Designing a minibinder against an archaeal DUF371 protein

The target is a DUF371 domain-containing protein from Euryarchaeota, and the sequence used here may be just one domain of it.

Target sequence: MDEVIHATGHEHVTATHESTLELTSDDFLTPAGDCIVGIEADRVPADFDPAFVEACQDATAEITATLSTADQEARITGRGHPGLSFENDRSLVIRTSEYVDDRTVMIDADAAAADLDRELVDALAAGASVTMRLTVE

The binder, 71 residues long with two helices, starts as: HNHNENESEEEKLKKQIRHLMKQLQRKIERFKEAKKKGDKDARDILDDIENILYRIEFLIQMLIQAEKENQ

Structure prediction before any mutation:
């Protein structure tokens, strides 16, 4: 079961945040947004299919985020949690911690923005289109 | 007919700022509770607060610019 989000890189993508990675529907980015790897996301947690959401609301669910540009791919794995609300209408966040808020779509992730290969980050900083596929098992 | 979408840029910016201010207030309350309990979530909440503040500052600067241009 999966959800697909299309977004765009931006010249200010730095991907230096050590504990989170974010996609946002905002149409702007400055270097202070150091967890943000894509803007103008076409879907946000509030848009996700209820069946996908229900599957993620389980502490034993395994969630995989596959982040892709034309030539690069990163894969981040973590888990679900009953407290994941999927109510945020602006951004989604992957967290290496166990913290849950309304943006959180994955906890205990094995990577954050700072862990992405710099070739992928360079493509995002050049403005490449990016796709995130969230899969829950 | 929904052909007239005449909400001004200033009104859109103000709505976005108000929404973020409400989120900020909630996060500040969560941060105070986490600090009181010695909860490890305090750091995550503080990072979220910084993230919200960055967006608010950007939108306020856009609002100031829009107001100057409408004088």
């Amino acid at each position: 079961m999966d959800e697909v989000i299309h977004a765009t890189g931006h010249e200010h993508v730095t991907a230096t945040h050590e504990s989170t990675l974010e996609l946002t529907s905002d149409d702007f980015l400055t270097p202070a947004g150091d967890c943000i790897v894509g803007i103008e996301a076409d879907r946000v947690p509030a848009d996700f299919d209820p069946a996908f959401v229900e599957a993620c609301q389980d502490a034993t669910a395994e969630i995989t985020a596959t982040l892709s540009t034309a030539d690069q791919e990163a894969r981040i794995t973590g888990r679900g949690h009953p407290g994941l609300s999927f109510e945020n209408d602006r951004s989604l966040v992957i967290r290496t911690s166990e913290y849950v808020d309304d943006r959180t779509v994955m906890i205990d992730a094995d990577a954050a923005a700072a862990d992405l290969d710099r070739e992928l980050v360079d493509a995002l900083a050049a403005g490449a289109s990016v796709t995130m596929r969230l899969t829950v098992e | 007919h929904n052909h007239n979408e005449n909400e001004s840029e200033e009104e859109k910016l103000k709505k976005q700022i108000r929404h973020l201010m409400k989120q900020l207030q909630r996060k500040i309350e969560r941060f105070k509770e986490a600090k009181k309990k010695g909860d490890k979530d305090a750091r995550d909440i503080l990072d979220d607060i910084e993230n919200i503040l960055y967006r608010i500052e950007f939108l306020i600067q856009m609002l100031i610019q829009a107001e100057k241009e409408n004088q």

The site is mostly loops, with a few strand residues. At one end, target F28, T30, A32 and G33 meet binder Y54, F58 and L59. At the other, binder K27, D41, D44 and I45 surround target Y99. Between them lie charged target residues, including E22, D26, R95 and R103.

All structures and binding outcomes here are computer predictions, and none has been measured. Each candidate is compared with the reference, the best design up to that point, and its swaps, always in the binder, carry forward only if it becomes the new reference.

What happens with R to A at position 26 and Y to T at position 54? Binder R26 has no steady contact, while Y54 rests against target T30, A32 and G33. Predicted binding is weaker, and the candidate has no reliable pose. Losing the ring is a plausible cause, though the two swaps cannot be separated.

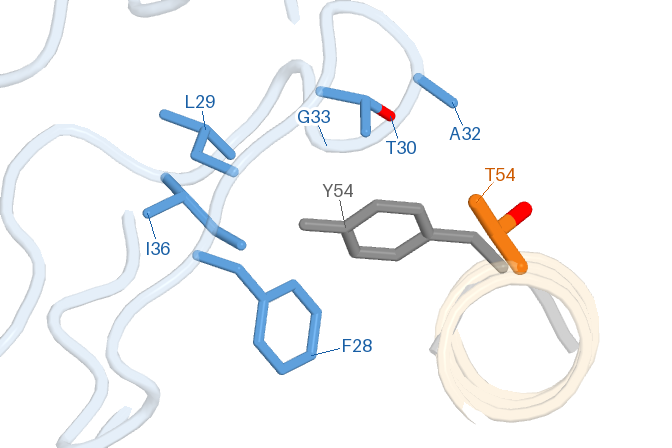
Y to T at position 54, laid onto the reference pose near target F28, T30, A32 and G33, with the old side chain gray, the new one orange and target residues blue. Only one of the repeated predictions is pictured each time, with dashes for its possible hydrogen bonds; the text counts only contacts that most of the models share.

What about D to Q at position 48 with N to K at position 51? Binder D48 forms salt bridges with target R95 and R103, though it lies near D101, and N51 hydrogen-bonds to target E22. The pair is predicted to be strongly deleterious, and the binder's placement becomes uncertain. Removing a negative charge and adding a positive one near arginines probably suits this patch poorly.

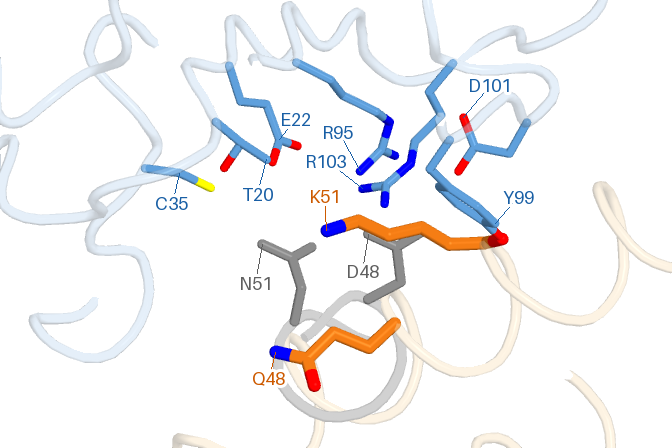
D to Q at position 48 and N to K at position 51, with target E22, R95, D101 and R103.

How does the binder respond to H to Y at position 19 and K to R at position 36? Binder H19 only grazes target D89, and K36 makes no lasting contact. Predicted binding is stronger, and this candidate becomes the reference. Y19 lies against target R90, while R36 still has no regular partner. An aromatic ring is a good match for arginine, making Y19 the likelier contributor, although neither swap is tested alone.

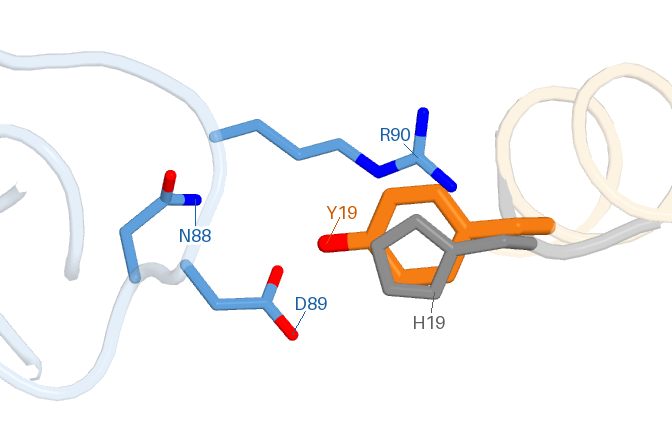
H to Y at position 19, with target N88, D89 and R90.

Does Q to L at position 23 matter? Binder Q23 has no consistent contact with the target. Predicted binding is much weaker, with no dependable pose. The contacts do not explain this result.

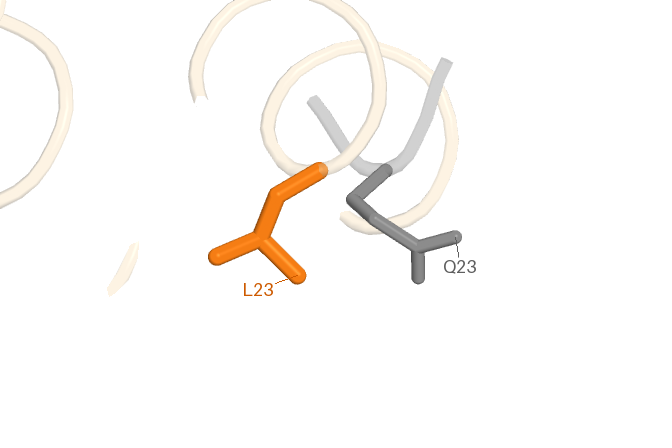
Q to L at position 23, with no target residue close enough to be drawn.

What comes of Q to D at position 16? Binder Q16 just brushes target R90. The swap is predicted to be strongly deleterious, and no clear pose emerges. An acid near arginine looks reasonable, so the contacts again offer no explanation.

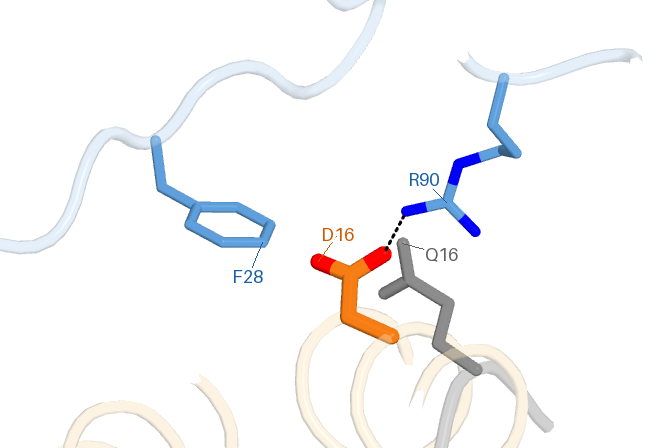
Q to D at position 16, with target F28 and R90.

And Y to S at position 54? In this reference, binder Y54 spreads across target F28, T30, A32, G33 and I36. Predicted binding is weaker. S54 hardly reaches A32, and the pose shifts: binder D47 leaves target H17, N51 loses its hydrogen bonds to target E22 and R103, and K27 approaches the like charge of target R103. Serine is probably too small to cover this loop, as threonine may have been.

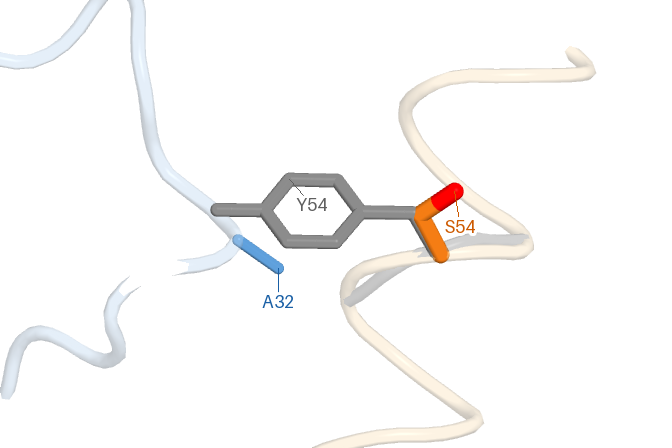
Y to S at position 54, with target A32 and the old binder laid onto the new pose.

What follows from Y to F at position 54 together with F to L at position 58? Binder Y54 covers that same loop, and F58 sits on target F28 and T30. The candidate has much weaker predicted binding and no trustworthy pose. It gives up both a hydroxyl and an aromatic ring, and either loss could be responsible.

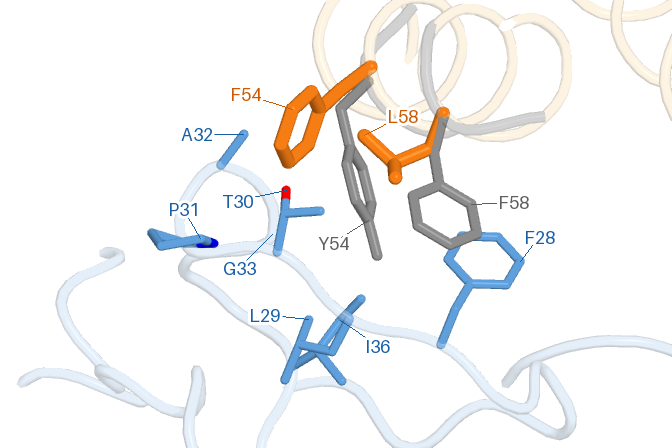
Y to F at position 54 and F to L at position 58, laid onto the reference pose near target F28, T30, A32 and G33.

What does L to Y at position 20 do? Binder L20 has no steady partner on the target. The swap is predicted to be beneficial and joins the reference. Y20 rests on target D26 and hydrogen-bonds to it, presumably because tyrosine has the reach and hydroxyl that leucine lacks. Binder Y19 gains a hydrogen bond to target N88, and F58 reaches target P31. There are costs: binder D47 leaves target H17, N51 loses its hydrogen bonds, and K27 nears target R103.

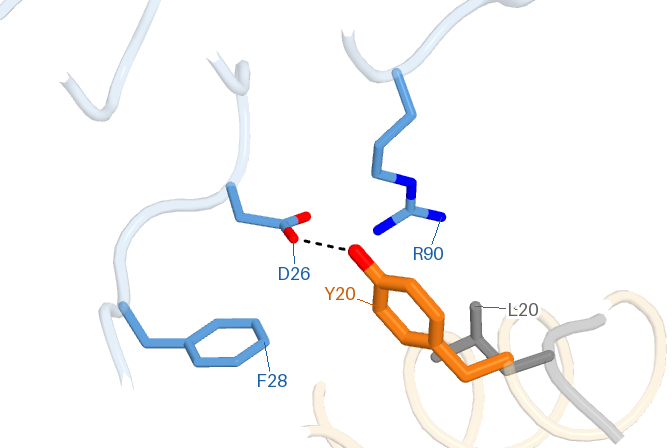
L to Y at position 20, with target D26, F28 and R90.

How do Y to R at position 20 and D to S at position 44 fare? Binder Y20 holds target D26, while D44 hydrogen-bonds to target S97 and lies against Y99. Predicted binding is far weaker. Yet S44 keeps both contacts, and binder R20 and R55 each form a salt bridge with target D26, although F58 leaves target P31. New salt bridges are no guarantee: the missing ring, the missing acid or added positive charge near target R90 may outweigh them.

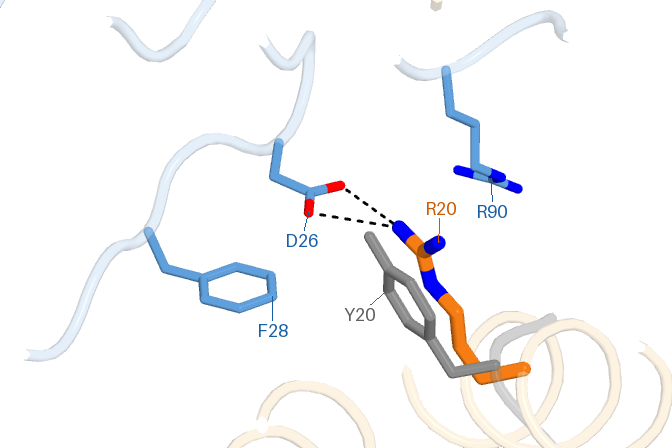
Y to R at position 20, with target D26, F28 and R90.

What of R to F at position 26 with F to W at position 58? Binder R26 skims target D102, and F58 covers target F28, T30 and P31. Together they are predicted to be neutral, so the reference stands. F26 finds no stable contact, while W58 keeps the old ones and adds target H12. There seems to be room for a larger ring, without evident reward.

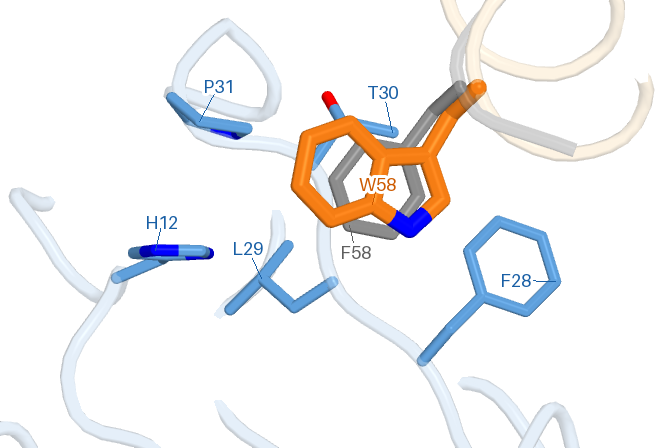
F to W at position 58, with target H12, F28, T30 and P31.

What does Q to D at position 16 do in the present reference? Binder Q16 now lightly touches target D26, D27, F28 and R90. This time predicted binding is stronger, and the swap is kept. D16 forms a salt bridge with target R90, despite the nearby acid D27, and binder M62 settles on target F28. The only sequence difference from the earlier attempt is binder Y20, which may position the helix so that the bridge can form.

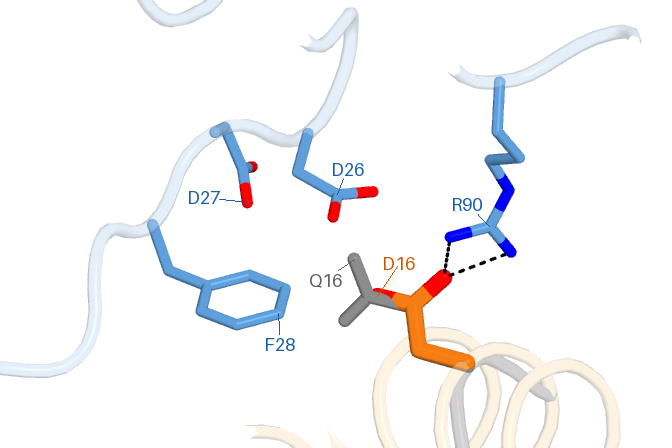
Q to D at position 16, with target D26, D27, F28 and R90.

What happens with Y to I at position 20? Binder Y20 hydrogen-bonds to target D26 and lies against both D26 and F28. This is predicted to be strongly deleterious. I20 scarcely meets F28, binder F58 leaves target P31, and M62 comes off target F28. Tyrosine has now outdone both leucine and isoleucine, suggesting that hydrophobic bulk is not enough and that the ring, its hydroxyl or both matter.

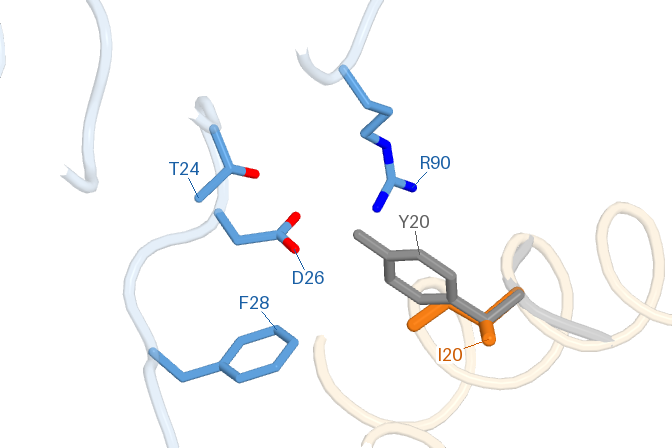
Y to I at position 20, with target T24, D26, F28 and R90.

How about R to D at position 30 and D to V at position 41? Binder R30 is in marginal contact with target Y99 and D101, and D41 sits against Y99. Predicted binding is stronger, and both swaps enter the reference. D30 lies against target Y99 and hydrogen-bonds to it, while V41 contacts E98 and Y99. Binder K27 also settles on Y99, and Q23 and R26 engage target D102. Meanwhile binder K40 loses a salt bridge to target E98, and Y20 no longer rests on target D26, though their hydrogen bond remains. A snugger enclosure of Y99 and one less acid near E98 may explain the gain, but neither swap can be credited alone.

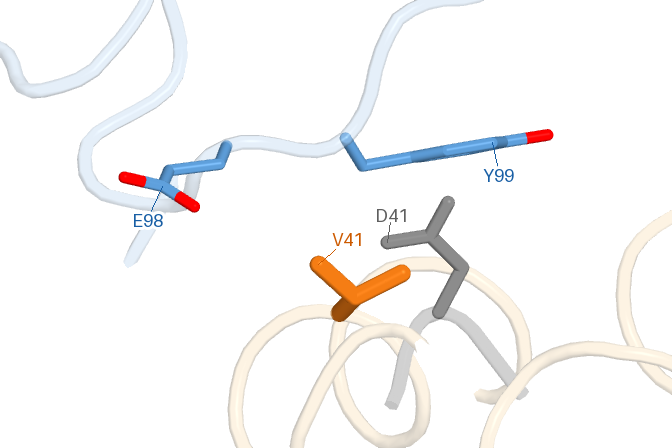
D to V at position 41, with target E98 and Y99.

Does F to Y at position 58 make a difference? Binder F58 lies on target F28 and T30. Predicted binding is about the same, and the reference stays. Y58 makes the same contacts, so the ring probably does the work.

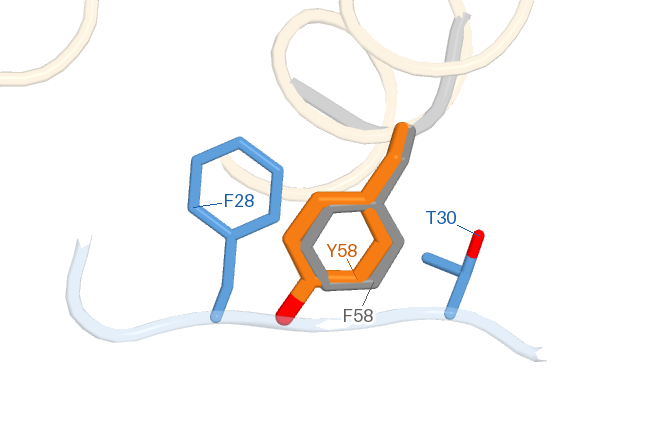
F to Y at position 58, with target F28 and T30.

What does Q to L at position 23 do in this setting? Binder Q23 now hydrogen-bonds to target D102. The swap is predicted to be neutral and is not kept. L23 leans on target R103, perhaps offsetting the lost bond. Its earlier, severe effect apparently depended on the rest of the binder.

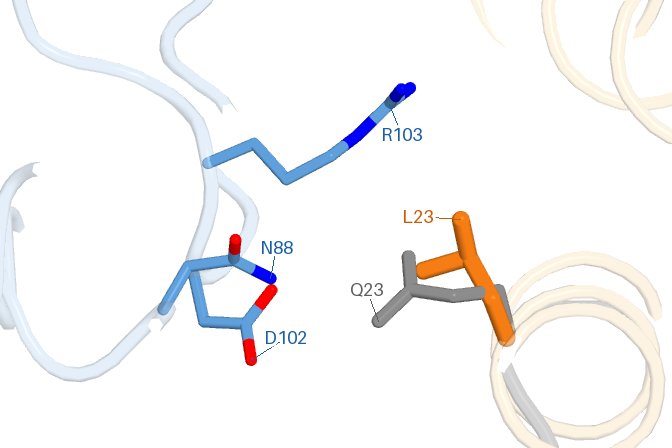
Q to L at position 23, with target N88, D102 and R103.

What if Q to L at position 23 and F to Y at position 58 come together? Binder Q23 bonds to target D102, and F58 covers target F28 and T30. Predicted binding is essentially unchanged, as is the reference. Each new residue repeats the contacts it made alone, with no sign of cooperation.

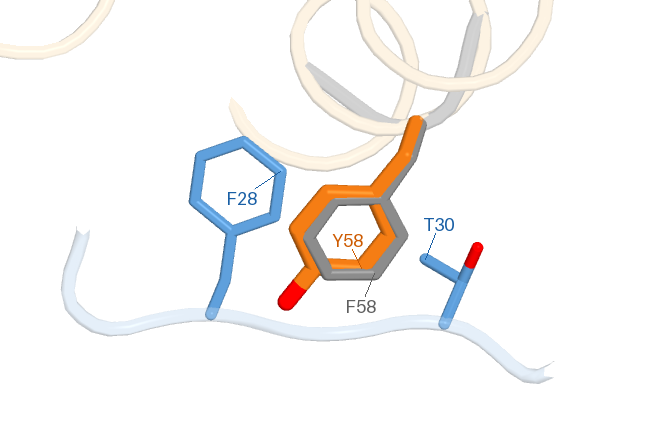
F to Y at position 58, with target F28 and T30.

What is the effect of R to M at position 26? Binder R26 forms a salt bridge with target D102. The prediction is neutral, and the swap is set aside. M26 only brushes D102, which suggests the bridge contributes little.

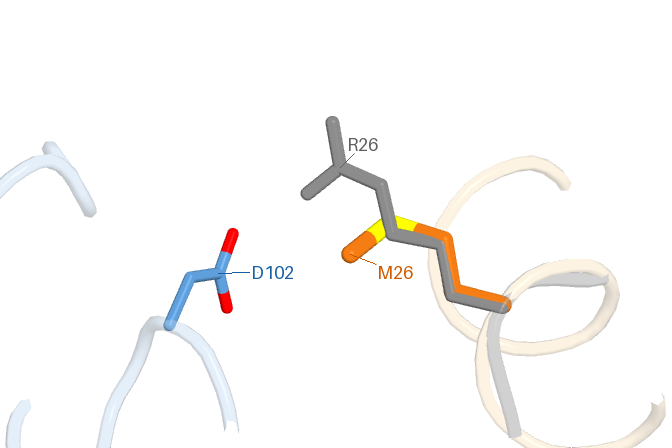
R to M at position 26, with target D102.

And E to R at position 11? Binder E11 has no regular contact with the target. Predicted binding holds level, leaving the reference in place. R11 makes none either, so the charge reversal is probably too distant to matter.

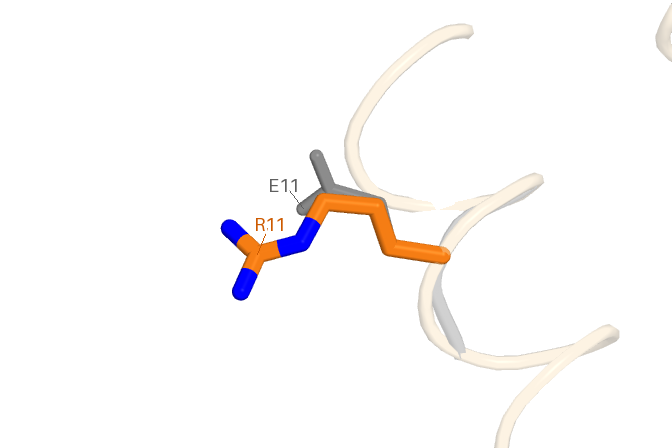
E to R at position 11, with no target residue close enough to be drawn.

What comes of N to L at position 51 with F to Y at position 58? Binder N51 grazes the target loop from A32 to C35, and F58 lies on target F28 and T30. The pair is predicted to be neutral and is not adopted. Y58 keeps those contacts, L51 nestles against target A32 and G33, and binder R55 gains a salt bridge to target D26. Binder K27 and K40 lose their packing on target Y99 and S97, respectively, so gains and losses may cancel.

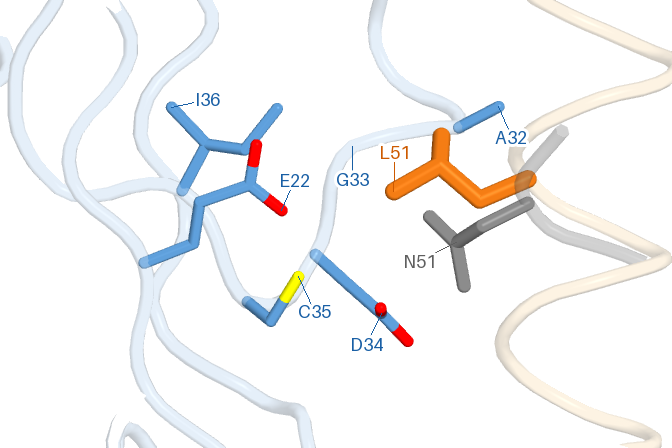
N to L at position 51, with target E22, A32, G33, D34 and C35.

The best design overall carries D16, Y19, Y20, D30, R36 and V41. Its predicted binding is far stronger than that of the start, and its interface is modelled with confidence.

Final sequence: HNHNENESEEEKLKKDIRYYMKQLQRKIEDFKEAKRKGDKVARDILDDIENILYRIEFLIQMLIQAEKENQ

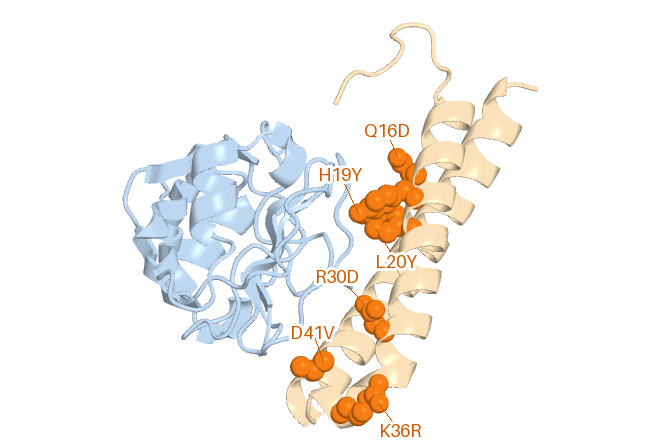
The whole final complex, with the target pale blue, the binder pale orange and side chains that differ from the start as orange spheres.

What, then, does this target want? On the binder's first helix, the predictions favor tyrosine at position 20 to reach target D26 and, with that in place, aspartate at position 16 to pair with target R90. Tyrosine at position 19 fits against R90 and bonds to target N88, though it arrived with a second swap. Around target Y99, they favor binder D30 and V41 as a pair, alongside K27, D44 and I45.

On the second helix, they favor keeping the acids at positions 44 and 48, which face target R95 and, for position 48, R103, although each was changed only in a double swap. The target loop from F28 to G33 suits tyrosine at binder position 54 and an aromatic ring at position 58, whether F, Y or W. Binder positions 11, 23, 26 and 51 tolerate the swaps tried in the final design.

The predictions argue against small side chains at position 54, aliphatic ones at position 20, and trading the binder's acids for added positive charge near the target's arginines. They also warn against judging a swap in only one background, since those at positions 16 and 23 fare very differently once the rest of the binder changes.